# Mutating a minibinder against a Thermovirga SprT-like domain-containing protein

The target is an SprT-like domain-containing protein from Thermovirga.

Target sequence: MNGKKIKVTDSEKKWLELLATQWGVTVDFRPYLGADMFARITIPSDGMARVEILEAFSPEEYYAKWGNRDVPEDKLFEFLLLHEIAHLELEHHKKKVPFHTEDANWWFSFKEQKEKEADLWAKEKLCGP

Starting binder sequence: KKRKKKITYSRSNDRFNQLYARAIKIIEQGKDYVDFDDEDDYEYLYYVFKEYFGDFDVDFEEFVNALDEIVYNIED

Folding the sequences together gives this model.
Amino acid sequence: MNGKKIKVTDSEKKWLELLATQWGVTVDFRPYLGADMFARITIPSDGMARVEILEAFSPEEYYAKWGNRDVPEDKLFEFLLLHEIAHLELEHHKKKVPFHTEDANWWFSFKEQKEKEADLWAKEKLCGP
Amino acid sequence: KKRKKKITYSRSNDRFNQLYARAIKIIEQGKDYVDFDDEDDYEYLYYVFKEYFGDFDVDFEEFVNALDEIVYNIED
Repeated sequence: MNGKKIKVTDSEKKWLELLATQWGVTVDFRPYLGADMFARITIPSDGMARVEILEAFSPEEYYAKWGNRDVPEDKLFEFLLLHEIAHLELEHHKKKVPFHTEDANWWFSFKEQKEKEADLWAKEKLCGP
Repeated sequence: KKRKKKITYSRSNDRFNQLYARAIKIIEQGKDYVDFDDEDDYEYLYYVFKEYFGDFDVDFEEFVNALDEIVYNIED
């Protein structure tokens, strides 16, 4: 029931690599990232941030887990890249909170707020002029 | 020995949310006497995590990524 998979094409890889460079990051398309992971960004203390994107997946599986059904299937790889870039551009790695060790739901809410911001930023870039 | 700091963002499932909840508890137990820049202290915390939550199958890289995200986001 996973539906049909899409796979990033060679021409799409090249275009997305250029887009990543415009934003000052590298991108790598991976056959595996971990359970239920479609993309991630690693922001080191020194050096260039790196985005990793799952090279093939079921759009319906993605939509079922994370929503964003307003993003068409043929733009999902671009959206995933822009979503991860958003973490860097919105400086999510610099946003701090008071320590809330007694409330794990606070940490989940804080993390989910950053993810929602990244979705919105990415959709604006995807749909903008 | 000192760790090179990094931050990794990934959207996670319920398993990873449960990892974060457990990692928060481990950080709370260790925050007063561990150096979060020291790899040996992270290895100690991983050992404690595995003793407390042995049925939760997580490797050291996943654990470190979760700890780094939480610790890096805490105010000084």

All structures and binding outcomes here are computed predictions, not measurements.

## Design 1: Y9I, E28D, I70T

With Y9I, E28D and I70T, predicted binding comes out weaker than for the starting binder, our first baseline. The mutations shrink side chains in the binder's first strand, first helix and third helix, respectively. Neither sequence docks convincingly, so contacts cannot explain the difference.

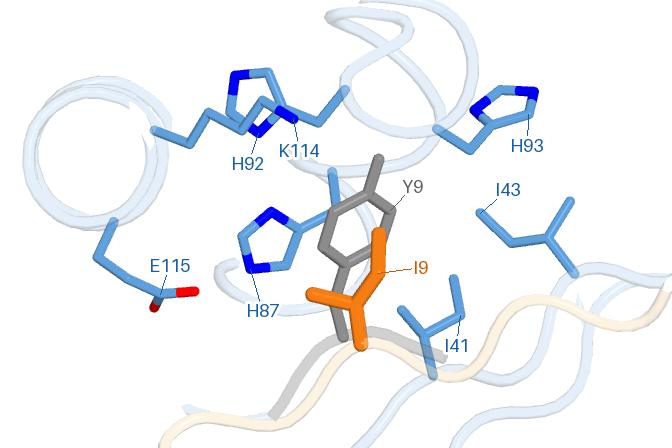
Y9I near target I41, H87, H92 and H93, with the old side chain gray, the new one orange and target residues blue. These views use one predicted model apiece and draw its polar contacts as dashes; the text goes by what most predictions agree on, which may be fewer bonds.

## Design 2: I74S

For the I74S variant, the predicted strength of binding shrinks. A hydrophobic loop residue becomes small and polar, but there is still no reliable complex to interpret.

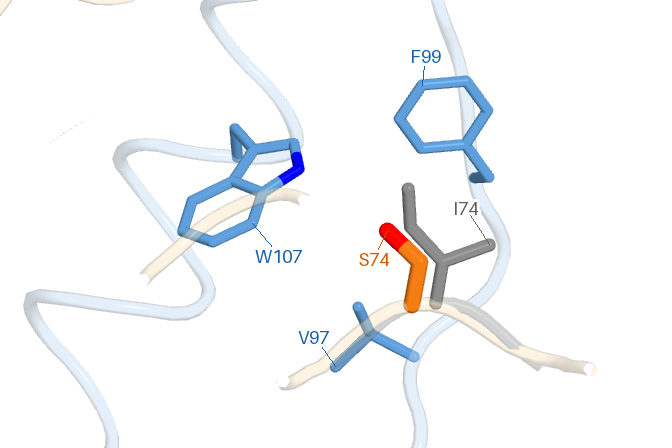
I74S with target V97, F99 and W107.

## Design 3: S12W

The way I see it, S12W is a predicted loss for binding. A bulky aromatic group in this binder loop leaves the docking just as unresolved.

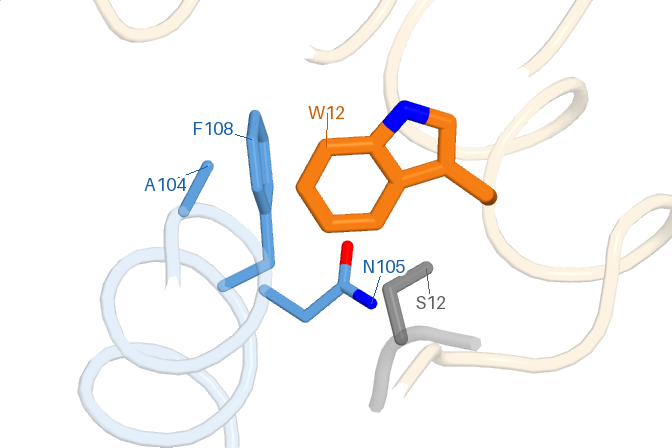
S12W with target A104, N105 and F108, the old binder overlaid on the new pose.

## Design 4: R11A, Y20R, I74V

Introduced into the binder, R11A, Y20R and I74V compromise the computed affinity. They remove a loop charge, add one to the first helix and trim a hydrophobic side chain. Without a credible pose the cause is unclear, and the starting binder remains the baseline.

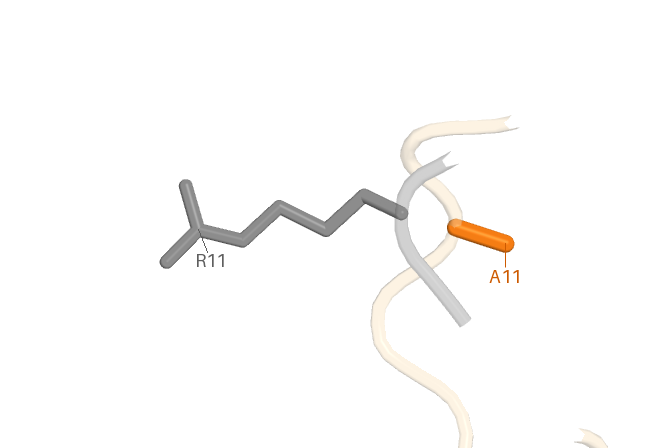
R11A, the old binder overlaid on the new pose, with no target residue close enough to draw.

## Design 5: N73A

With N73A, predicted binding comes out far stronger, and a well-defined complex appears. At the end of the binder's third helix, A73 packs against target W107 and F110 and makes a backbone hydrogen bond with target V97. A methyl group probably suits this aromatic surface better than asparagine's larger, polar amide, which is costly to bury. This becomes the baseline.

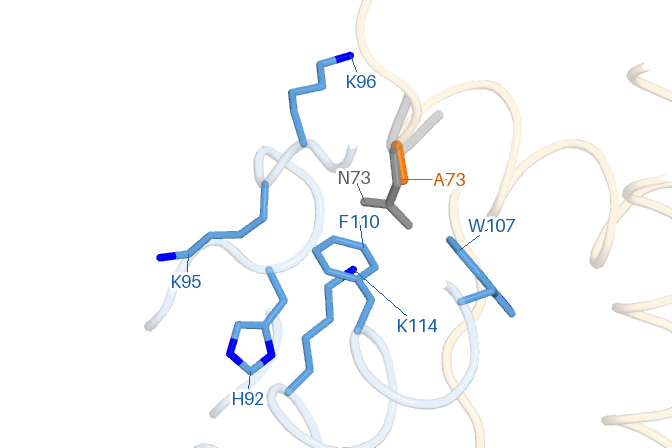
N73A with target K96, W107 and F110.

## Design 6: Y9I

For the Y9I variant, predicted binding strength shrinks sharply, and the pose becomes uncertain. Binder Y9 pairs its backbone with target I41 and rests against target I41, I43, H87, H92 and H93. It also hydrogen-bonds to target K114 and the backbones of H92 and H93. Isoleucine lacks that reach and the hydroxyl, which may matter in this particular sequence. Y9 stays.

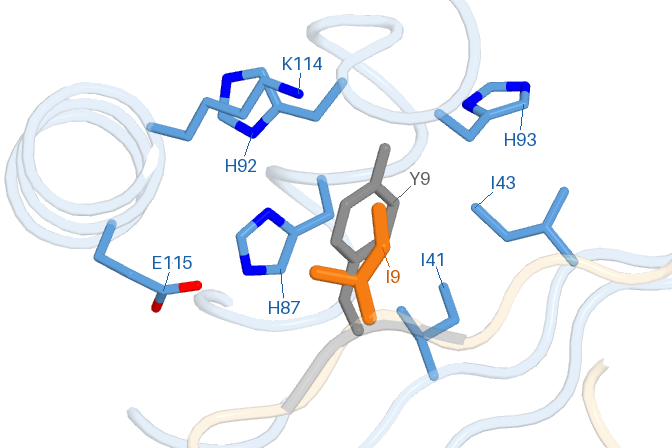
Y9I with target I41, H87, H92, H93 and K114.

## Design 7: K4L, E28Q, K31R

The way I see it, K4L, E28Q and K31R together are a predicted non-event for binding. Binder loop position 4 loses its salt bridge to target D46. In the first helix, Q28 still touches target F99 and T101, and R31 still touches F99. Similar side-chain lengths probably preserve that packing, and the salt bridge looks dispensable. The baseline stands.

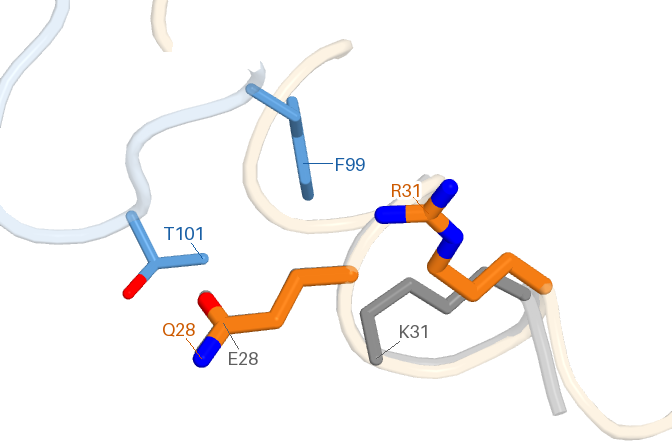
E28Q and K31R with target F99 and T101.

## Design 8: I7A, I27V, E69S

Introduced together, I7A, I27V and E69S severely compromise predicted affinity, leaving no dependable pose. In the baseline, binder I7 lies against target H93, I27 against target F99, and E69 against target W107 while forming a salt bridge with target K111. Shortening all three plausibly strips away too much contact, though their shares cannot be separated.

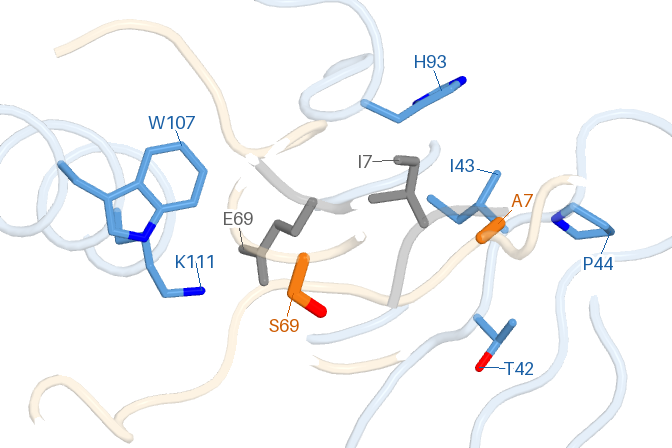
I7A and E69S with target H93, W107 and K111, the variant overlaid on the earlier pose.

## Design 9: I74S

With I74S, predicted binding comes out far weaker than for the baseline, and the binder no longer docks clearly. Binder I74, just past the third helix, packs against target F99 and W106. Serine offers those rings little hydrophobic surface, a likely reason for the loss.

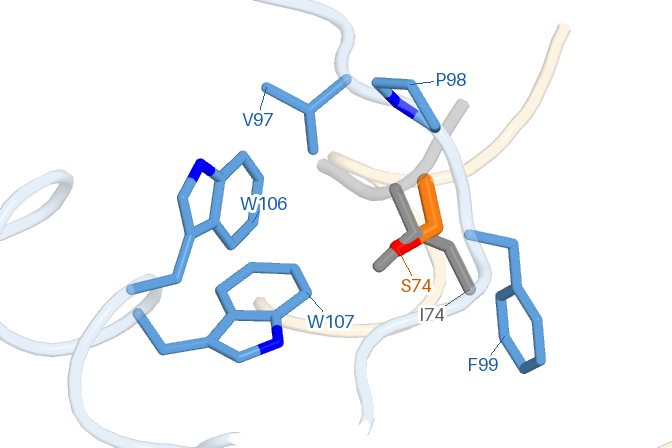
I74S with target F99, W106 and W107.

## Design 10: I7V, Y9I, Y72A

For the I7V, Y9I and Y72A variant, predicted binding strength grows, making it the new baseline. Binder V7 and I9 keep their backbone pairing with target I43 and I41 and still touch the target's histidines, although the hydrogen bonds of the Y9 side chain disappear. Binder A72 retains the backbone hydrogen bond to target K96. Binder S10 gains a backbone hydrogen bond to target K111, and binder E69 now packs against that lysine.

Y9I alone was very damaging, so its effect evidently depends on the accompanying mutations. Perhaps the smaller side chains let the binder settle differently.

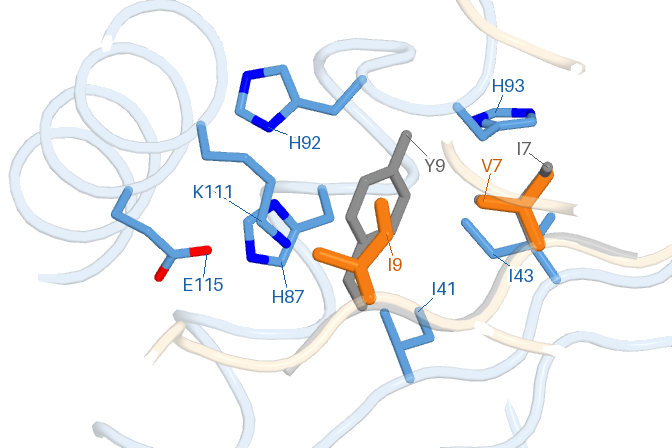
Y9I and I7V with target I41, I43, H87, H92 and H93.

## Design 11: E75F

The way I see it, E75F is a predicted loss for binding. This binder loop position keeps its backbone hydrogen bond to target K96, and binder S12 gains contact with target K111. However, binder Y20 loses its hydrogen bond to K111, while I24 and I27 leave target F99. The ring may shift the first helix indirectly. E75 stays.

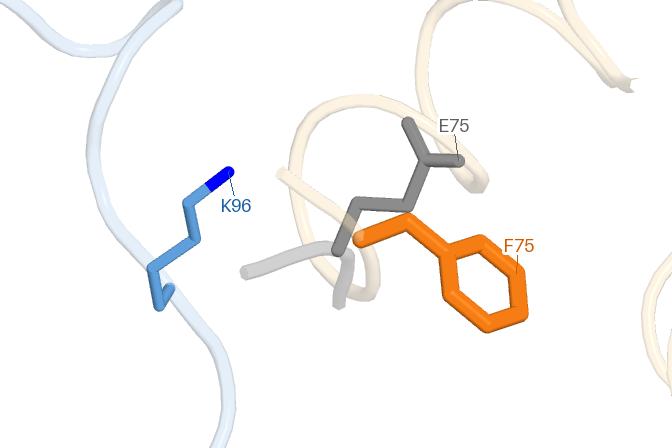
E75F with target K96.

## Design 12: Y20D, I74A, E75F

Introduced together, Y20D, I74A and E75F badly compromise modelled affinity, and no clear pose survives. Binder Y20, in the first helix, packs against target W107 and K111 and hydrogen-bonds to the latter, while I74 covers target F99 and W106. Shrinking both probably exposes much of this aromatic patch, and E75F was already unfavorable alone.

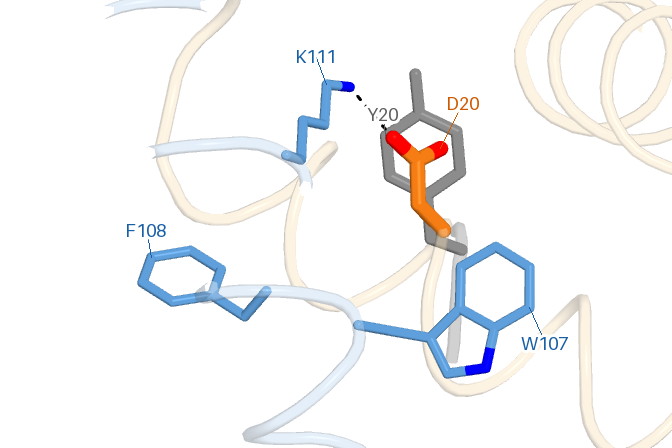
Y20D with target W107, F108 and K111.

## Design 13: K5N, I9E, I70M

With K5N, I9E and I70M, predicted binding comes out weaker than for the baseline. Binder N5 keeps the backbone bonds to target S45, and M70 still meets target W107, though binder I24 loses that contact. Binder E9 gains a salt bridge with target K114, but leaves target H92 and H93 and approaches the like-charged target E115. Repulsion and lost packing may outweigh the new bridge.

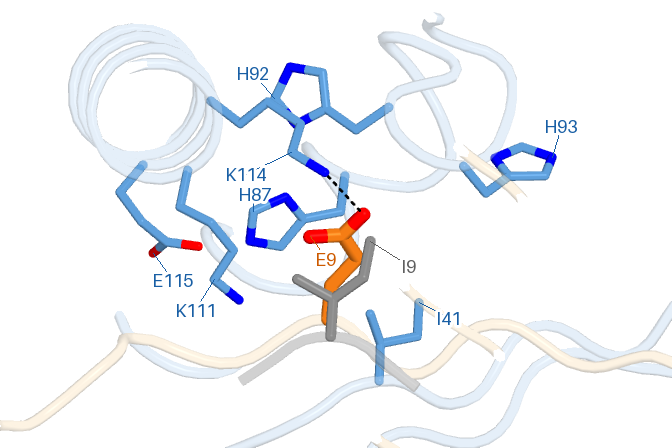
I9E with target H87, H92, H93, K114 and E115.

## Design 14: K1Q, Y20D, I74T

For the K1Q, Y20D and I74T variant, predicted binding strength collapses, along with confidence in the pose. Binder K1 has no lasting target contact, so suspicion falls on the other two mutations. Both place smaller, more polar groups where the baseline meets target tryptophans.

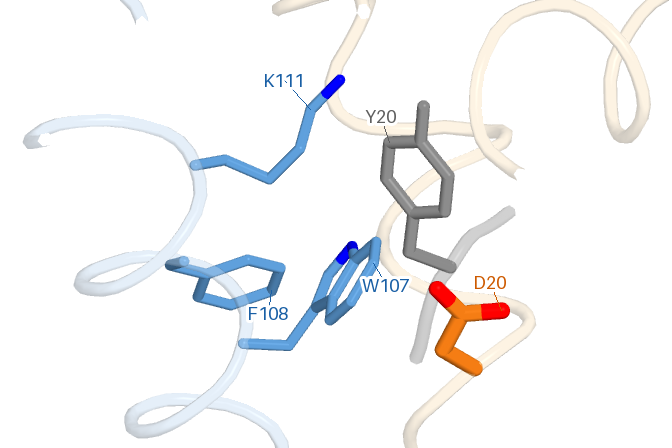
Y20D with target W107, F108 and K111, the variant overlaid on the earlier pose.

## Design 15: S10G

The way I see it, S10G is a non-event for predicted binding. This binder loop position stops touching target M37 but keeps its backbone hydrogen bond to target K111, which needs no side chain. Binder E75 gains packing against target K96, while E69 loses its packing against K111. The baseline keeps S10.

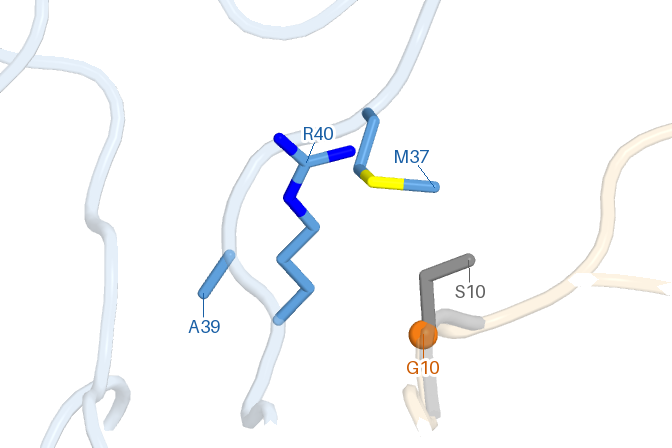
S10G with target M37, A39 and R40.

## Design 16: Y20D

Introduced alone, Y20D greatly compromises predicted affinity and leaves the docking uncertain. Aspartate could in principle pair with target K111, but it cannot cover target W107 as tyrosine does. In this baseline, the ring's packing seems to matter more than a complementary charge.

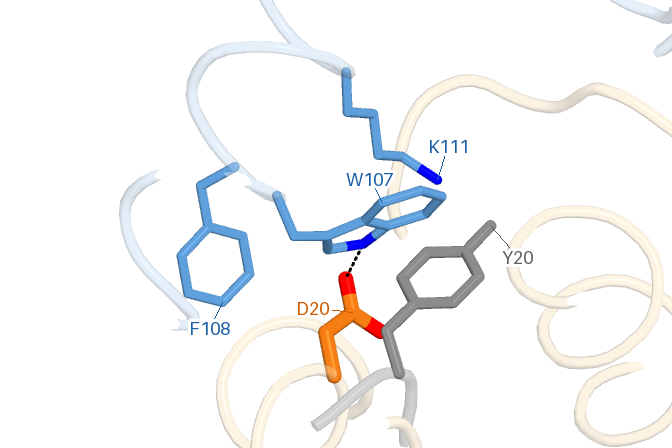
Y20D with target W107, F108 and K111.

## Design 17: I9V, S10E, I70N

With I9V, S10E and I70N, predicted binding comes out far weaker, with no trustworthy pose. Binder V9 offers the target's histidines less surface, E10 brings a charge to the position beside target M37, and N70 replaces a hydrophobic partner of target W107 with a polar one. Any of these could contribute.

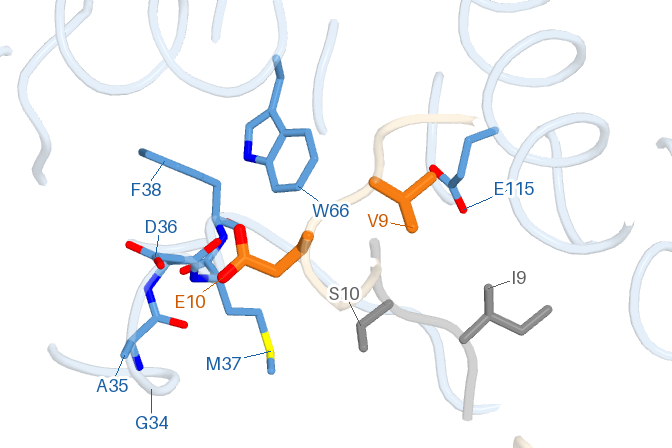
I9V and S10E with target D36, M37 and E115, the variant overlaid on the earlier pose.

## Design 18: F16Q, V58P, V64S

For the F16Q, V58P and V64S variant, predicted binding strength grows, and it becomes the baseline. In the binder's first helix, position 16 gives up its contact with target M37, while binder S10 gains one with target R40. Binder positions 58, in a loop, and 64, in the third helix, have no steady target contact before or after. These contacts hardly explain the gain, which might arise within the binder's own fold.

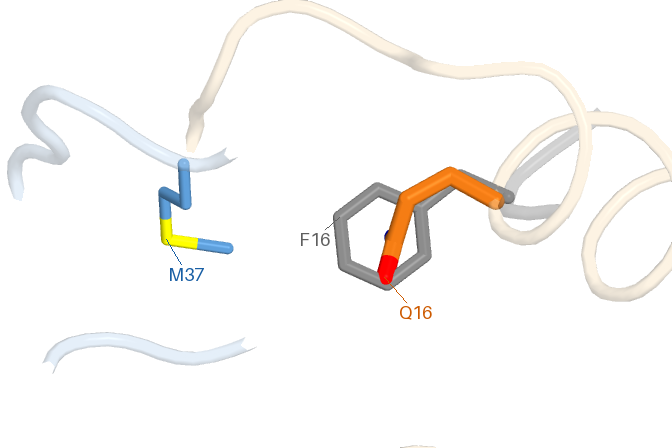
F16Q with target M37.

## Design 19: S10G, Y20D, E75F

The way I see it, S10G, Y20D and E75F together are a predicted non-event for binding, so the baseline stays. Binder G10 only grazes the target. Binder F75 trades packing on target K96 and V97, and backbone pairing with V97, for a backbone hydrogen bond to K96.

This time binder D20 touches and hydrogen-bonds to target W107 and forms a salt bridge with target K111. Binder S12 also bonds to K111, and binder K31 meets target F99. These contacts may compensate, so the earlier costs of Y20D and E75F appear to depend on context.

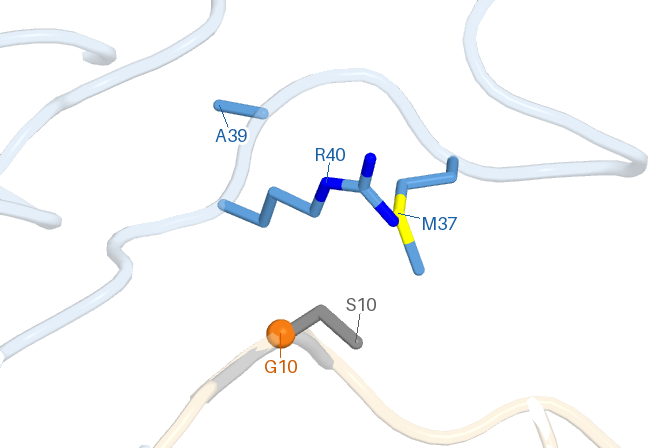
S10G with target M37, A39 and R40.

## The final design

Design 18 is best overall, with far stronger predicted binding than the start and a confidently modelled interface. It carries I7V, Y9I, F16Q, V58P, V64S, Y72A and N73A.

Final binder sequence: KKRKKKVTISRSNDRQNQLYARAIKIIEQGKDYVDFDDEDDYEYLYYVFKEYFGDFDPDFEEFSNALDEIVAAIED

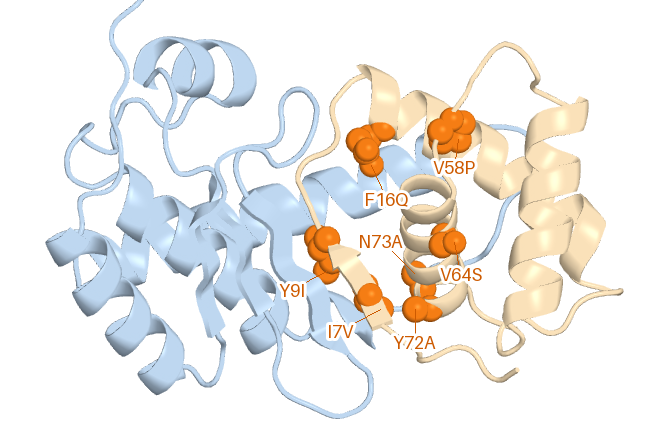
The final complex, with the target pale blue, the binder pale orange and side chains that differ from the start as orange spheres.

## What this target wants

The predictions favor a binder that covers the target's aromatic patch of F99, W106, W107 and F110. The clearest preferences are small, nonpolar alanine at binder position 73 and a substantial hydrophobic side chain, isoleucine, at 74. Binder Y20, I24, I27 and I70 extend that packing, while Y20 and E69 engage target K111.

They also favor backbone pairing of binder positions 5, 7 and 9 with target S45, I43 and I41, with hydrophobic side chains at 7 and 9 against the target's histidines. Nearby, binder R11 forms salt bridges with target E115 and D119, although its contribution was never isolated.

Avoid small or polar residues at binder position 74 and, more tentatively, a negative charge at 9 or a polar residue at 70. Treat Y20D and E75F as risky, since each lowers predicted binding alone and they are tolerated only in one later combination. As Y9I also shows, a mutation must be judged in the sequence that will carry it.